User: Which part of the surface of Protein NATD1 does this nanobody cover? I have two sequences to work from.
Target, Protein NATD1: MAHSAAAAPLGALEQGCPIRVEHDRRRRQFTVRLNGCHDRAVLLYEYVGKRIVDLQHTEVPDAYRGRGIAKHLAKAALDFVVEEDLRAHLTCWYIQKYVKENPLPQYLERLQP
Starting nanobody: QVQLQESGGGLVQAGGSLRLSCAASGSISFILSMGWYRQAPGKQRELLASIAGSGIIDYADSVKDRFTISRDNAKNTVYLQINSLKPEDTAVYYCNSAVRLSIGDREEYWGQGTQVTVSS

Structure prediction before any mutation:
């Protein structure tokens, strides 16, 4: 006798929500709000001088992993570096991985040695 | 709360050197960056040098051949070695630090400043 599997109602989770990255310049972070703003994923950075940013840390809650959220955060941060013509140091291992997998010339030419 | 205290300023002849110190004290969890600024009378505050917690350093072009920033993590202290001083380097020198305790908890602190006066 096969057991019937009932999927949890998807309405109890954030599904079908477009991933929207917000840039909080005062707090030096990129944020994706989750679960109606009760949870969030972040990418944290800090300026070094006026023209260098250190991309320091990416954090995605476990329940929301595997949905591409970290990729959206990394892309937003690197696009910010390109838009503002900054130099970037990649302290965060995920962003290092992202650039290795997406080696766009406009990103690579702005990496701090 | 974090407090920053600068020291090492004073009167020095042109061509001389000083070593400025900025000691951080208080409830210190993570220092994200520390930097040195100066402000001469009637002028805007000028960023001179920055060091991130990761060790990445940046200098303003105007000083990069003469000034050196360094850090002693055991003492929570950052230094600015200022060499080949000129009268136009006369200013109050300030230390600044950014810290983060948790996500969304970024704060900046400033020291009171230390006067550097360079005579001809």
């Amino acid at each position: 006798m096969a057991h019937s599997a009932a999927a949890a109602p998807l309405g109890a989770l954030e599904q079908g929500c477009p991933i929207r990255v917000e840039h909080d310049r005062r707090r030096r972070q990129f944020t994706v709000r989750l679960n109606g703003c009760h949870d969030r994923a972040v990418l944290l950075y800090e300026y070094v001088g006026k023209r260098i940013v250190d991309l320091q840390h990416t954090e995605v809650p476990d329940a929301y992993r595997g949905r591409g959220i970290a990729k959206h955060l990394a892309k937003a941060a690197l696009d910010f570096v390109v838009e503002e013509d900054l130099r970037a140091h990649l302290t965060c291992w995920y962003i290092q991985k992202y650039v290795k997998e997406n080696p766009l010339p406009q990103y690579l030419e702005r990496l701090q040695p | 709360q974090v407090q920053l205290q600068e020291s090492g300023g004073g009167l020095v002849q042109a061509g001389g050197s000083l070593r400025l110190s900025c000691a951080a004290s208080g409830s210190i969890s993570f220092i994200l960056s520390m930097g040195w600024y100066r402000q001469a009378p009637g002028k805007q505050r000028e960023l001179l040098a920055s060091i991130a917690g990761s060790g990445i350093i940046d200098y303003a072009d105007s000083v990069k051949d003469r000034f050196t920033i360094s850090r002693d993590n055991a003492k929570n202290t950052v230094y600015l070695q200022i060499n080949s001083l000129k009268p136009e380097d006369t200013a109050v020198y300030y230390c600044n630090s950014a810290v983060r305790l948790s996500i969304g908890d970024r704060e900046e602190y400033w020291g009171q400043g230390t006067q550097v006066t360079v005579s001809s």

Reply: It covers a patch made of neighbouring strands and the loops beside them. One side of the patch is basic, with the target's Arg27 and Arg28, but the acidic Glu46 sits close by. The middle is greasier, with the target's Leu44, Val42 and Val48. The far side runs through Gly49, Lys50 and Ile52 to Asp54 and His89.

The nanobody's third loop (CDR3) lies over the basic and acidic side. There, binder Arg106 forms a salt bridge with target Glu46, binder Arg100 hydrogen-bonds to target Gln29 and to the backbone of Arg27, and binder Ile103 packs against Val42 and Glu59. The second loop (CDR2) covers the rest: binder Ile56 packs on Val48 and His89, Asp58 on Val48, Gly49 and Ile52, and Ser54 hydrogen-bonds to Asp54. Numbers simply count along each chain, so they are not a standard antibody scheme.

Structures and outcomes here are all computed, not measured: they are a structural model's likely but unverified predictions.

User: Then let me start with S33R+I56Q. Does the binder bind the target better with these edits?

Reply: No, much worse, according to the prediction. In the parent sequence, binder Ser33 in CDR1 makes only marginal contact with target Glu46, while binder Ile56 packs on Val48 and His89. The model cannot place the mutant reliably, so its new contacts are unknown. Polar glutamine probably suits the greasy contact with Val48 less well than isoleucine, but the two edits come together and neither can be singled out. The parent sequence stays as it is.

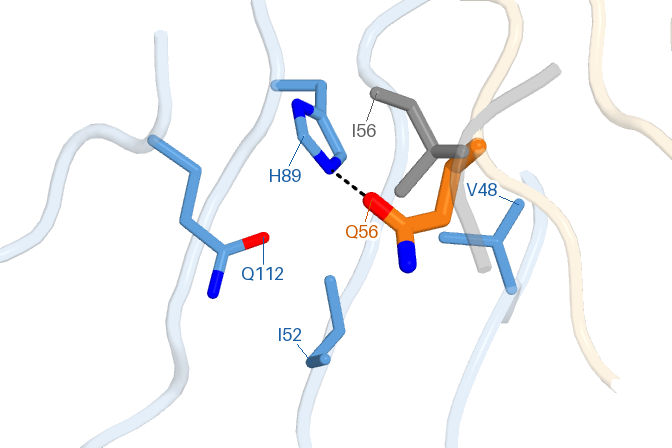
Close-up of I56Q, with the old side chain in gray, the new one in orange and target residues Val48, Ile52, His89 and Gln112 in blue. Only one of the repeated predictions is pictured each time, with dashes for its possible hydrogen bonds; a bond that most other predictions lack is treated as absent in the text.

User: True or false: compared with the parent sequence, D58W+R106N changes binding to the target very little?

Reply: False; binding is predicted to deteriorate. Binder Asp58 starts out packed on target Val48, Gly49 and Ile52, and binder Arg106 packs on Arg27 and Arg28 while pairing with Glu46. Asparagine has no charge, so the salt bridge to Glu46 must go, which is a plausible part of the loss. The model gives no dependable position for either new side chain, and the share due to tryptophan stays open. The parent sequence is unchanged.

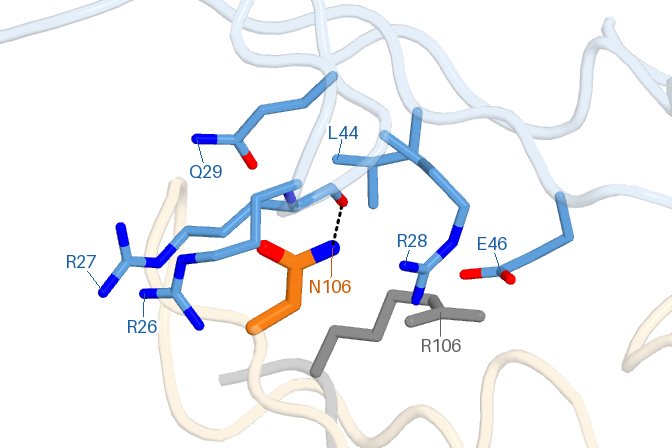
Close-up of R106N in the mutant with D58W, showing target residues Arg26, Arg27, Arg28, Gln29, Leu44 and Glu46.

User: Does a smaller aromatic help? Does D58Y+R106N favour binding or disfavour it?

Reply: It disfavours it, and strongly, in the model's estimate. The starting contacts are the same: Asp58 against target Val48, Gly49 and Ile52, and Arg106 paired with Glu46. Again the predicted placement is too uncertain to read new contacts from. With R106N held constant, tyrosine at 58 ranks below tryptophan, though both mutants fall short of the parent sequence. The contacts do not say why the two aromatics differ. Nothing is carried forward.

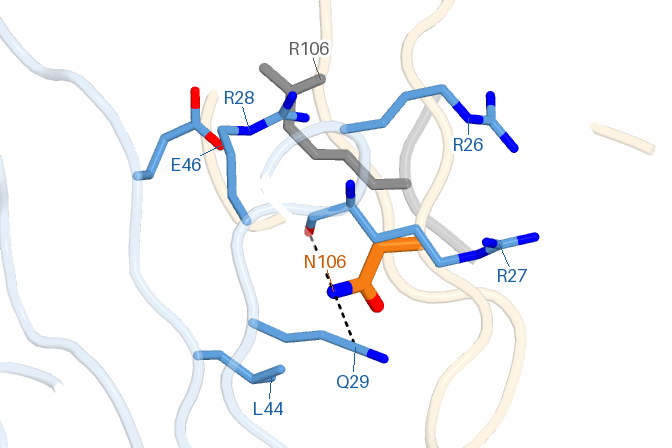
Close-up of R106N in the mutant with D58Y, showing target residues Arg26, Arg27, Arg28, Gln29, Leu44 and Glu46.

User: How would binding to the target shift if the binder took on I103D+R106F?

Reply: It would probably weaken a great deal. In the parent sequence, binder Ile103 packs on target Val42 and Glu59, and its backbone hydrogen-bonds to Arg40. Arg106 supplies the salt bridge to Glu46. Aspartate puts a negative charge where a greasy side chain meets Val42 and the acidic Glu59, and phenylalanine cannot pair with Glu46, so both edits could plausibly hurt. The mutant has no trustworthy modelled pose, and the parent sequence remains.

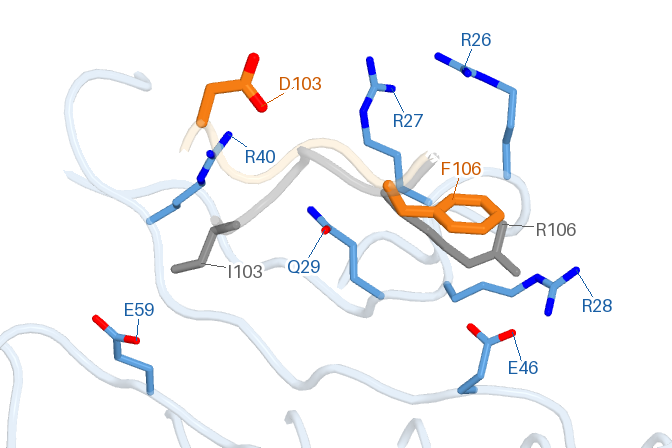
Close-up of I103D and R106F laid onto the earlier design's pose, with target residues Arg26, Arg27, Arg28, Gln29, Arg40, Glu46 and Glu59.

User: Does the binder bind the target better with I57L+R100F?

Reply: No, far worse, by the same kind of prediction. Binder Ile57 only grazes target Val48. Binder Arg100 does more: its side chain hydrogen-bonds to Gln29 and to the backbone of Arg27, and it packs on Leu44. Phenylalanine could still offer a greasy surface to Leu44, but it cannot make those side-chain hydrogen bonds, which is a likely reason for at least some of the drop. The model is unsure where the new side chains sit, and the parent sequence is kept.

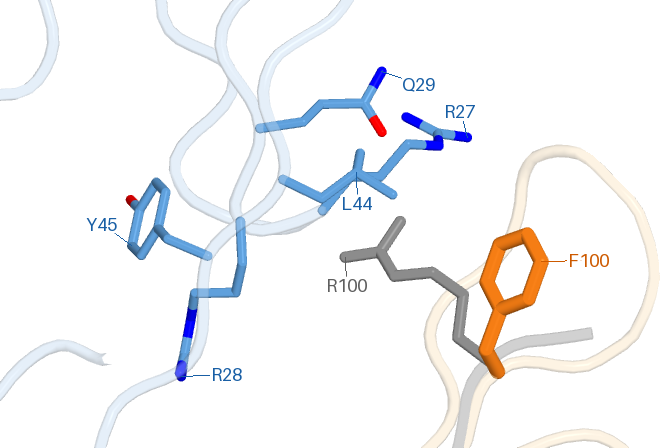
Close-up of R100F laid onto the earlier design's pose, with target residues Arg27, Arg28, Gln29, Leu44 and Tyr45.

User: True or false: compared with the parent sequence, S50G changes binding to the target very little?

Reply: False; binding is predicted to improve. Binder Ser50, in CDR2, packs on target Val48 and hydrogen-bonds to the backbone of Gly49. Glycine has no side chain to do either, and only light contact with the same two residues remains. The listed contacts therefore do not explain the gain. Since S50G is the only edit, the predicted benefit does belong to it. It is carried forward, and the parent sequence now has Gly50.

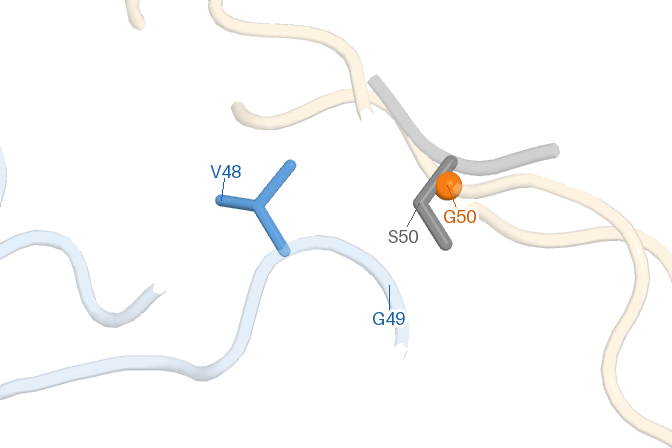
Close-up of S50G, with target residues Val48 and Gly49.

User: On that new parent, does S54N+I103D favour binding or disfavour it?

Reply: It disfavours it, with a large predicted loss. Binder Ser54 hydrogen-bonds to target Asp54, and binder Ile103 packs on Val42. Aspartate at 103 again swaps a greasy side chain for a charged one beside Val42, a probable contributor. Asparagine at 54 is still polar, and its own effect cannot be separated here. No new contact can be read with confidence, and the parent sequence keeps both original residues.

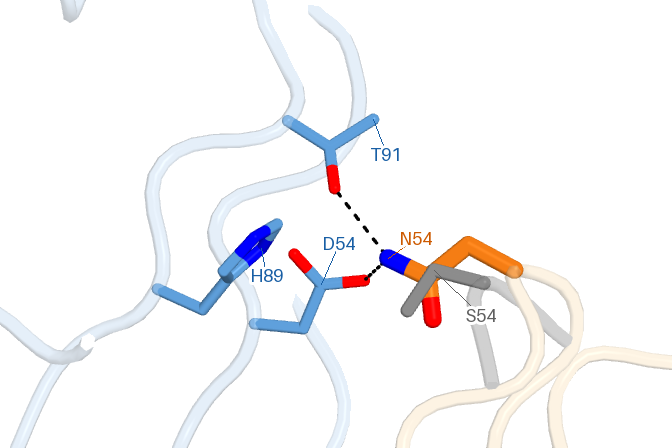
Close-up of S54N, with target residues Asp54, His89 and Thr91.

User: How would binding to the target shift if the binder took on R106D alone?

Reply: It would likely weaken severely. Binder Arg106 packs on target Arg27, Arg28 and Glu46 and forms a salt bridge with Glu46, even though Arg28 is a like charge nearby. Aspartate reverses the charge, so attraction to Glu46 probably turns into repulsion. The model does not settle on a pose for the mutant. With no second edit involved, though, the predicted loss can be assigned to position 106. Arg106 stays in the parent sequence.

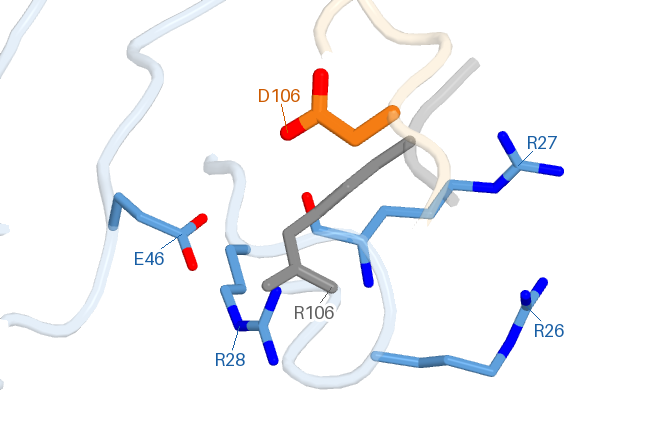
Close-up of R106D, with target residues Arg26, Arg27, Arg28 and Glu46.

User: Does the binder bind the target better with G50A+I103M?

Reply: No, it is predicted to bind worse. Here the model does show contacts. Binder Ala50 packs on target Val48, where Gly50 touches it only lightly. Met103 keeps the packing on Val42, and its backbone hydrogen-bonds to Arg40. Elsewhere, binder Ile56 gains packing on Ile52, and Arg100 gains a hydrogen bond to the backbone of Tyr45, while Arg100 and the backbone of Gly104 both lose hydrogen bonds to Gln29. This mixture does not clearly explain the result or separate the edits. Gly50 and Ile103 remain in the parent sequence.

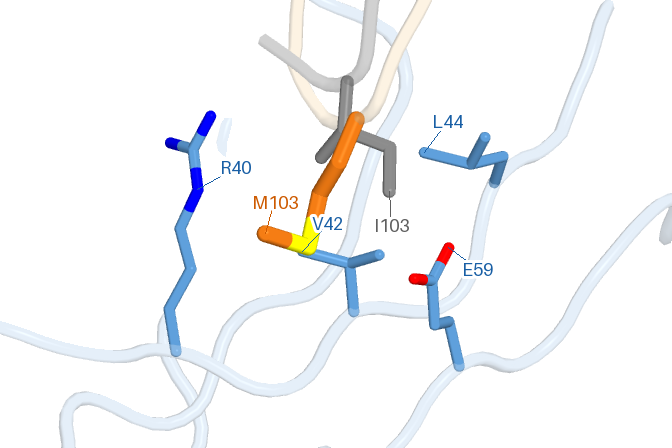
Close-up of I103M, with target residues Arg40, Val42, Leu44 and Glu59.

User: True or false: compared with the parent sequence, D58H on its own changes binding to the target very little?

Reply: False; binding is predicted to deteriorate sharply. Binder Asp58 packs on target Val48, Gly49 and Ile52, close to the basic Lys50 and Arg51. Histidine removes the negative charge, which probably suits this basic stretch less well. Its modelled position is not reliable enough to list replacement contacts. The edit stands alone, so the loss is tied to position 58, and Asp58 is retained.

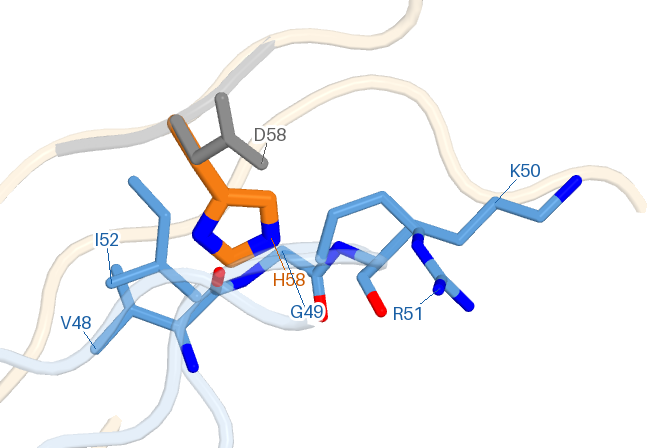
Close-up of D58H laid onto the earlier design's pose, with target residues Val48, Gly49, Lys50, Arg51 and Ile52.

User: Does A52H+G104Q favour binding or disfavour it?

Reply: It disfavours it, again by a wide predicted margin. Binder Ala52 packs on target Val48, and the backbone of binder Gly104 hydrogen-bonds to Arg27 and Gln29. Both edits put a much larger side chain where a tiny one fits, so crowding is a reasonable suspicion, though the uncertain pose cannot confirm it or show which edit matters more. Neither is carried forward.

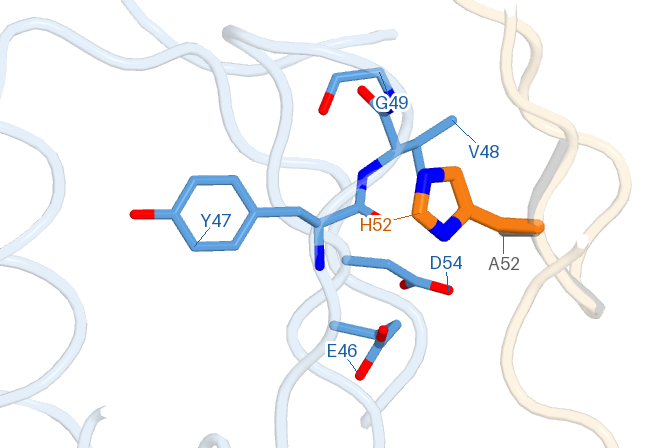
Close-up of A52H laid onto the earlier design's pose, with target residues Glu46, Tyr47, Val48, Gly49 and Asp54.

User: How would binding to the target shift if the binder took on L32N+R100L?

Reply: It would likely weaken. Binder Leu32, in CDR1, packs on target Glu46, while Asn32 finds no lasting partner. Arg100 hydrogen-bonds to Gln29 and to the backbone of Arg27 and Arg28; Leu100 keeps only the packing on Leu44. New contacts appear as well: binder Ser33 hydrogen-bonds to the backbone of Tyr47, Arg106 to the backbone of Arg27, and Ile56 packs on Ile52. They do not seem to make up for what leucine cannot do at position 100, although N32 may share the blame. The parent sequence stands.

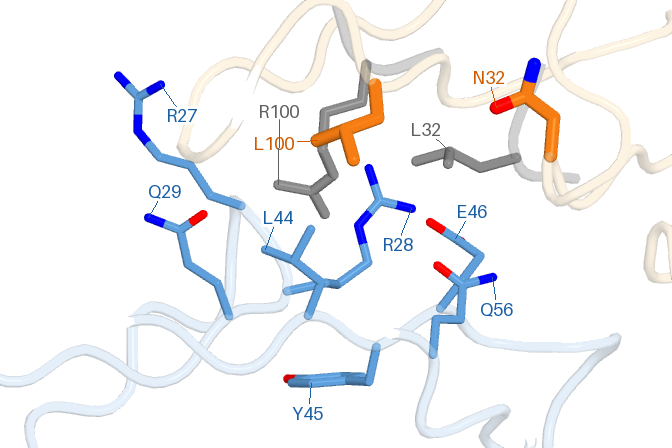
Close-up of L32N and R100L, with target residues Arg27, Arg28, Gln29, Leu44, Tyr45, Glu46 and Gln56.

User: Does the binder bind the target better with R100I+I103R?

Reply: No, much worse, the model predicts. Arg100 would give up its hydrogen bonds to target Gln29 and to the backbone of Arg27 and Arg28, since isoleucine has no polar group in its side chain. Arg103 would put a positive charge near target Arg40, in place of an isoleucine that packs on Val42. Either change could plausibly cost binding, but the pair is not separated and the pose is not dependable. The parent sequence does not change.

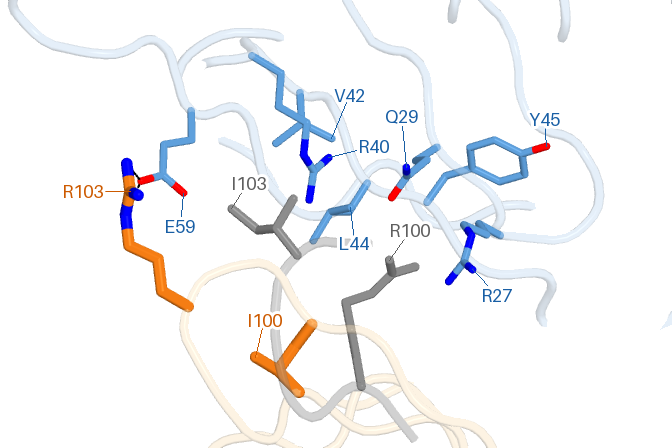
Close-up of R100I and I103R, with target residues Arg27, Gln29, Arg40, Val42, Leu44, Tyr45 and Glu59.

User: True or false: compared with the parent sequence, G50A+I56G changes binding to the target very little?

Reply: False; binding is predicted to deteriorate strongly. Binder Gly50 lies lightly against target Val48 and Gly49, and binder Ile56 packs on His89. Glycine at 56 removes the whole side chain, so losing that packing is a likely factor. What Ala50 contributes cannot be isolated, and the model leaves the new arrangement unresolved. Gly50 and Ile56 both stay.

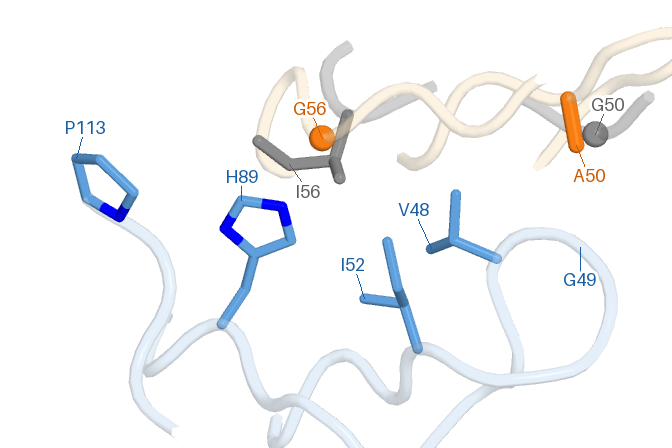
Close-up of G50A and I56G, with target residues Val48, Gly49, Ile52, His89 and Pro113.

User: Does L32R+I57T favour binding or disfavour it?

Reply: It favours it, according to the prediction. The direct contacts give little reason. Binder Leu32 packs on target Glu46, yet Arg32 shows no steady contact in this model, and position 57 just brushes Val48 and Ile52 before and after. Elsewhere, binder Ile56 gains packing on Ile52, and Arg100 trades its hydrogen bond to Gln29 for one to the backbone of Tyr45. The gain belongs to the pair and remains largely unexplained. Both edits are carried forward, so the parent sequence now has Gly50, Arg32 and Thr57.

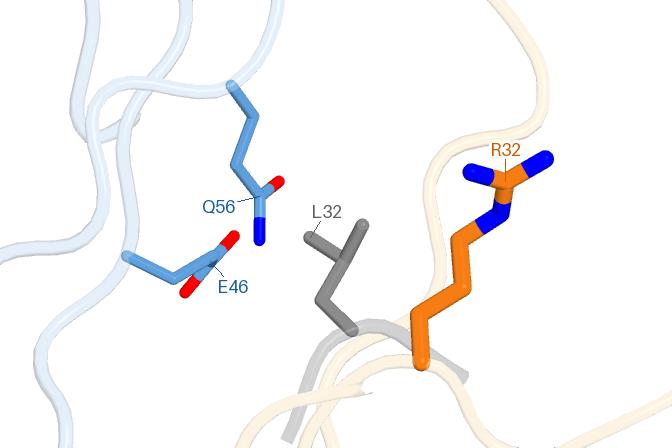
Close-up of L32R, with target residues Glu46 and Gln56.

User: How would binding to the target shift if that parent took on I51S+I103A?

Reply: It would probably strengthen. Binder residue 51 makes only slight contact with target Val48, as isoleucine or as serine. At 103, isoleucine packs on Arg40, Val42 and Glu59; alanine keeps the packing on Val42, and its backbone hydrogen-bonds to Arg40. Binder Ile56 swaps packing on Ile52 for Val48, and Asp58 loses a hydrogen bond to the backbone of Arg51. A small nonpolar side chain seems to be enough beside Val42, but the improvement cannot be divided between the edits. Ser51 and Ala103 both join the parent sequence.

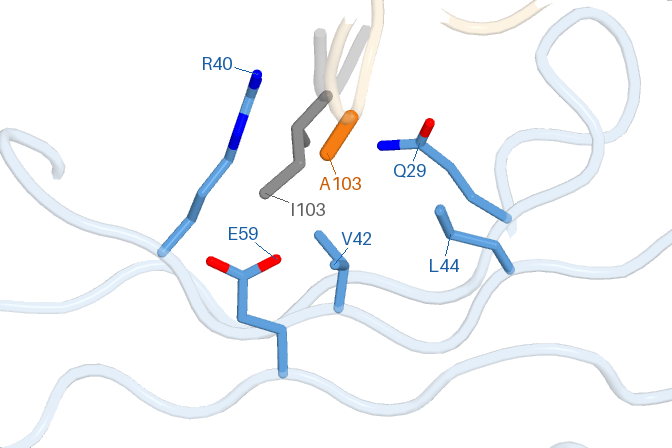
Close-up of I103A, with target residues Gln29, Arg40, Val42, Leu44 and Glu59.

User: Does the binder bind the target better with R100E?

Reply: No, it is predicted to bind worse. In this parent sequence, binder Arg100 forms a salt bridge with target Glu46, hydrogen-bonds to the backbone of Arg27, Arg28 and Tyr45, and packs on Arg28 and Leu44. Glu100 only skims Leu44, probably because its negative charge is repelled by Glu46. Binder Arg32 takes over hydrogen bonds to the same three backbones, but other contacts disappear, including the salt bridge between binder Asp61 and target Arg51. Arg100 stays.

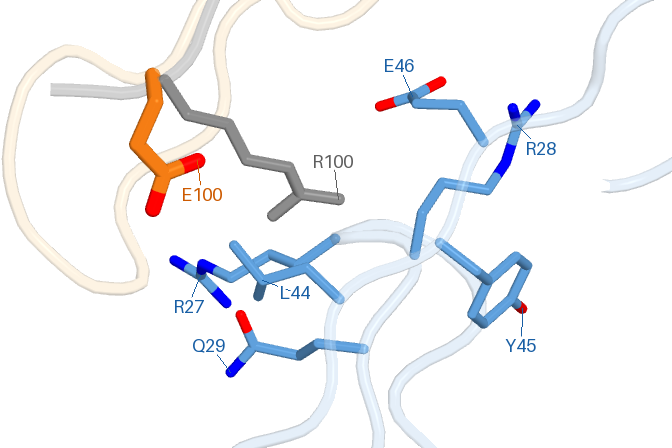
Close-up of R100E, with target residues Arg27, Arg28, Gln29, Leu44, Tyr45 and Glu46.

User: Which sequence is the overall best, then?

Reply: It is the starting nanobody with L32R+S50G+I51S+I57T+I103A, predicted to bind far better than the start. Its modelled interface is confident, and binder Arg32 now packs on target Glu46, while Asp58 forms a salt bridge with Arg51.
Best design: QVQLQESGGGLVQAGGSLRLSCAASGSISFIRSMGWYRQAPGKQRELLAGSAGSGITDYADSVKDRFTISRDNAKNTVYLQINSLKPEDTAVYYCNSAVRLSAGDREEYWGQGTQVTVSS

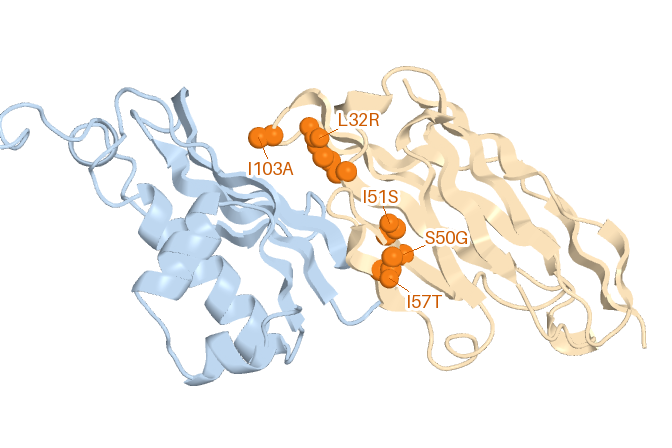
The whole final complex, with the target in pale blue, the binder in pale orange and the side chains that differ from the start as orange spheres.

User: So what does this target want from a binder?

Reply: The predictions favor positive charge facing the target's Glu46. Arg106 is the clearest case: reversing its charge is costly even as a single edit, and the mutants with asparagine or phenylalanine there also lose, though alongside other edits. Arg100 is similar. Glutamate alone weakens predicted binding, and phenylalanine, leucine and isoleucine all appear in weaker mutants. An arginine at 32 also belongs to the best design, but it arrives together with I57T.

Beside the target's basic Arg51, the predictions favor keeping Asp58. Histidine alone is strongly unfavourable, and tryptophan and tyrosine fare badly in company with R106N.

Against Val48 and His89, a greasy side chain at 56 looks right, since the mutants with glutamine and glycine both fall far, each with a partner edit. Next to Val42, position 103 seems to want something small and nonpolar: alanine is in the best design, whereas aspartate and arginine appear only in much weaker mutants. Methionine also sits in a weaker one, but G50A may be responsible. At position 50, glycine is favoured over serine on its own evidence, and both mutants that put alanine there lose ground.

What to avoid is an acid at 100 or 106, a charge at 103, and the loss of Asp58. Bulk at 52 and 104 is a reasonable worry too, but those two positions are tried only together.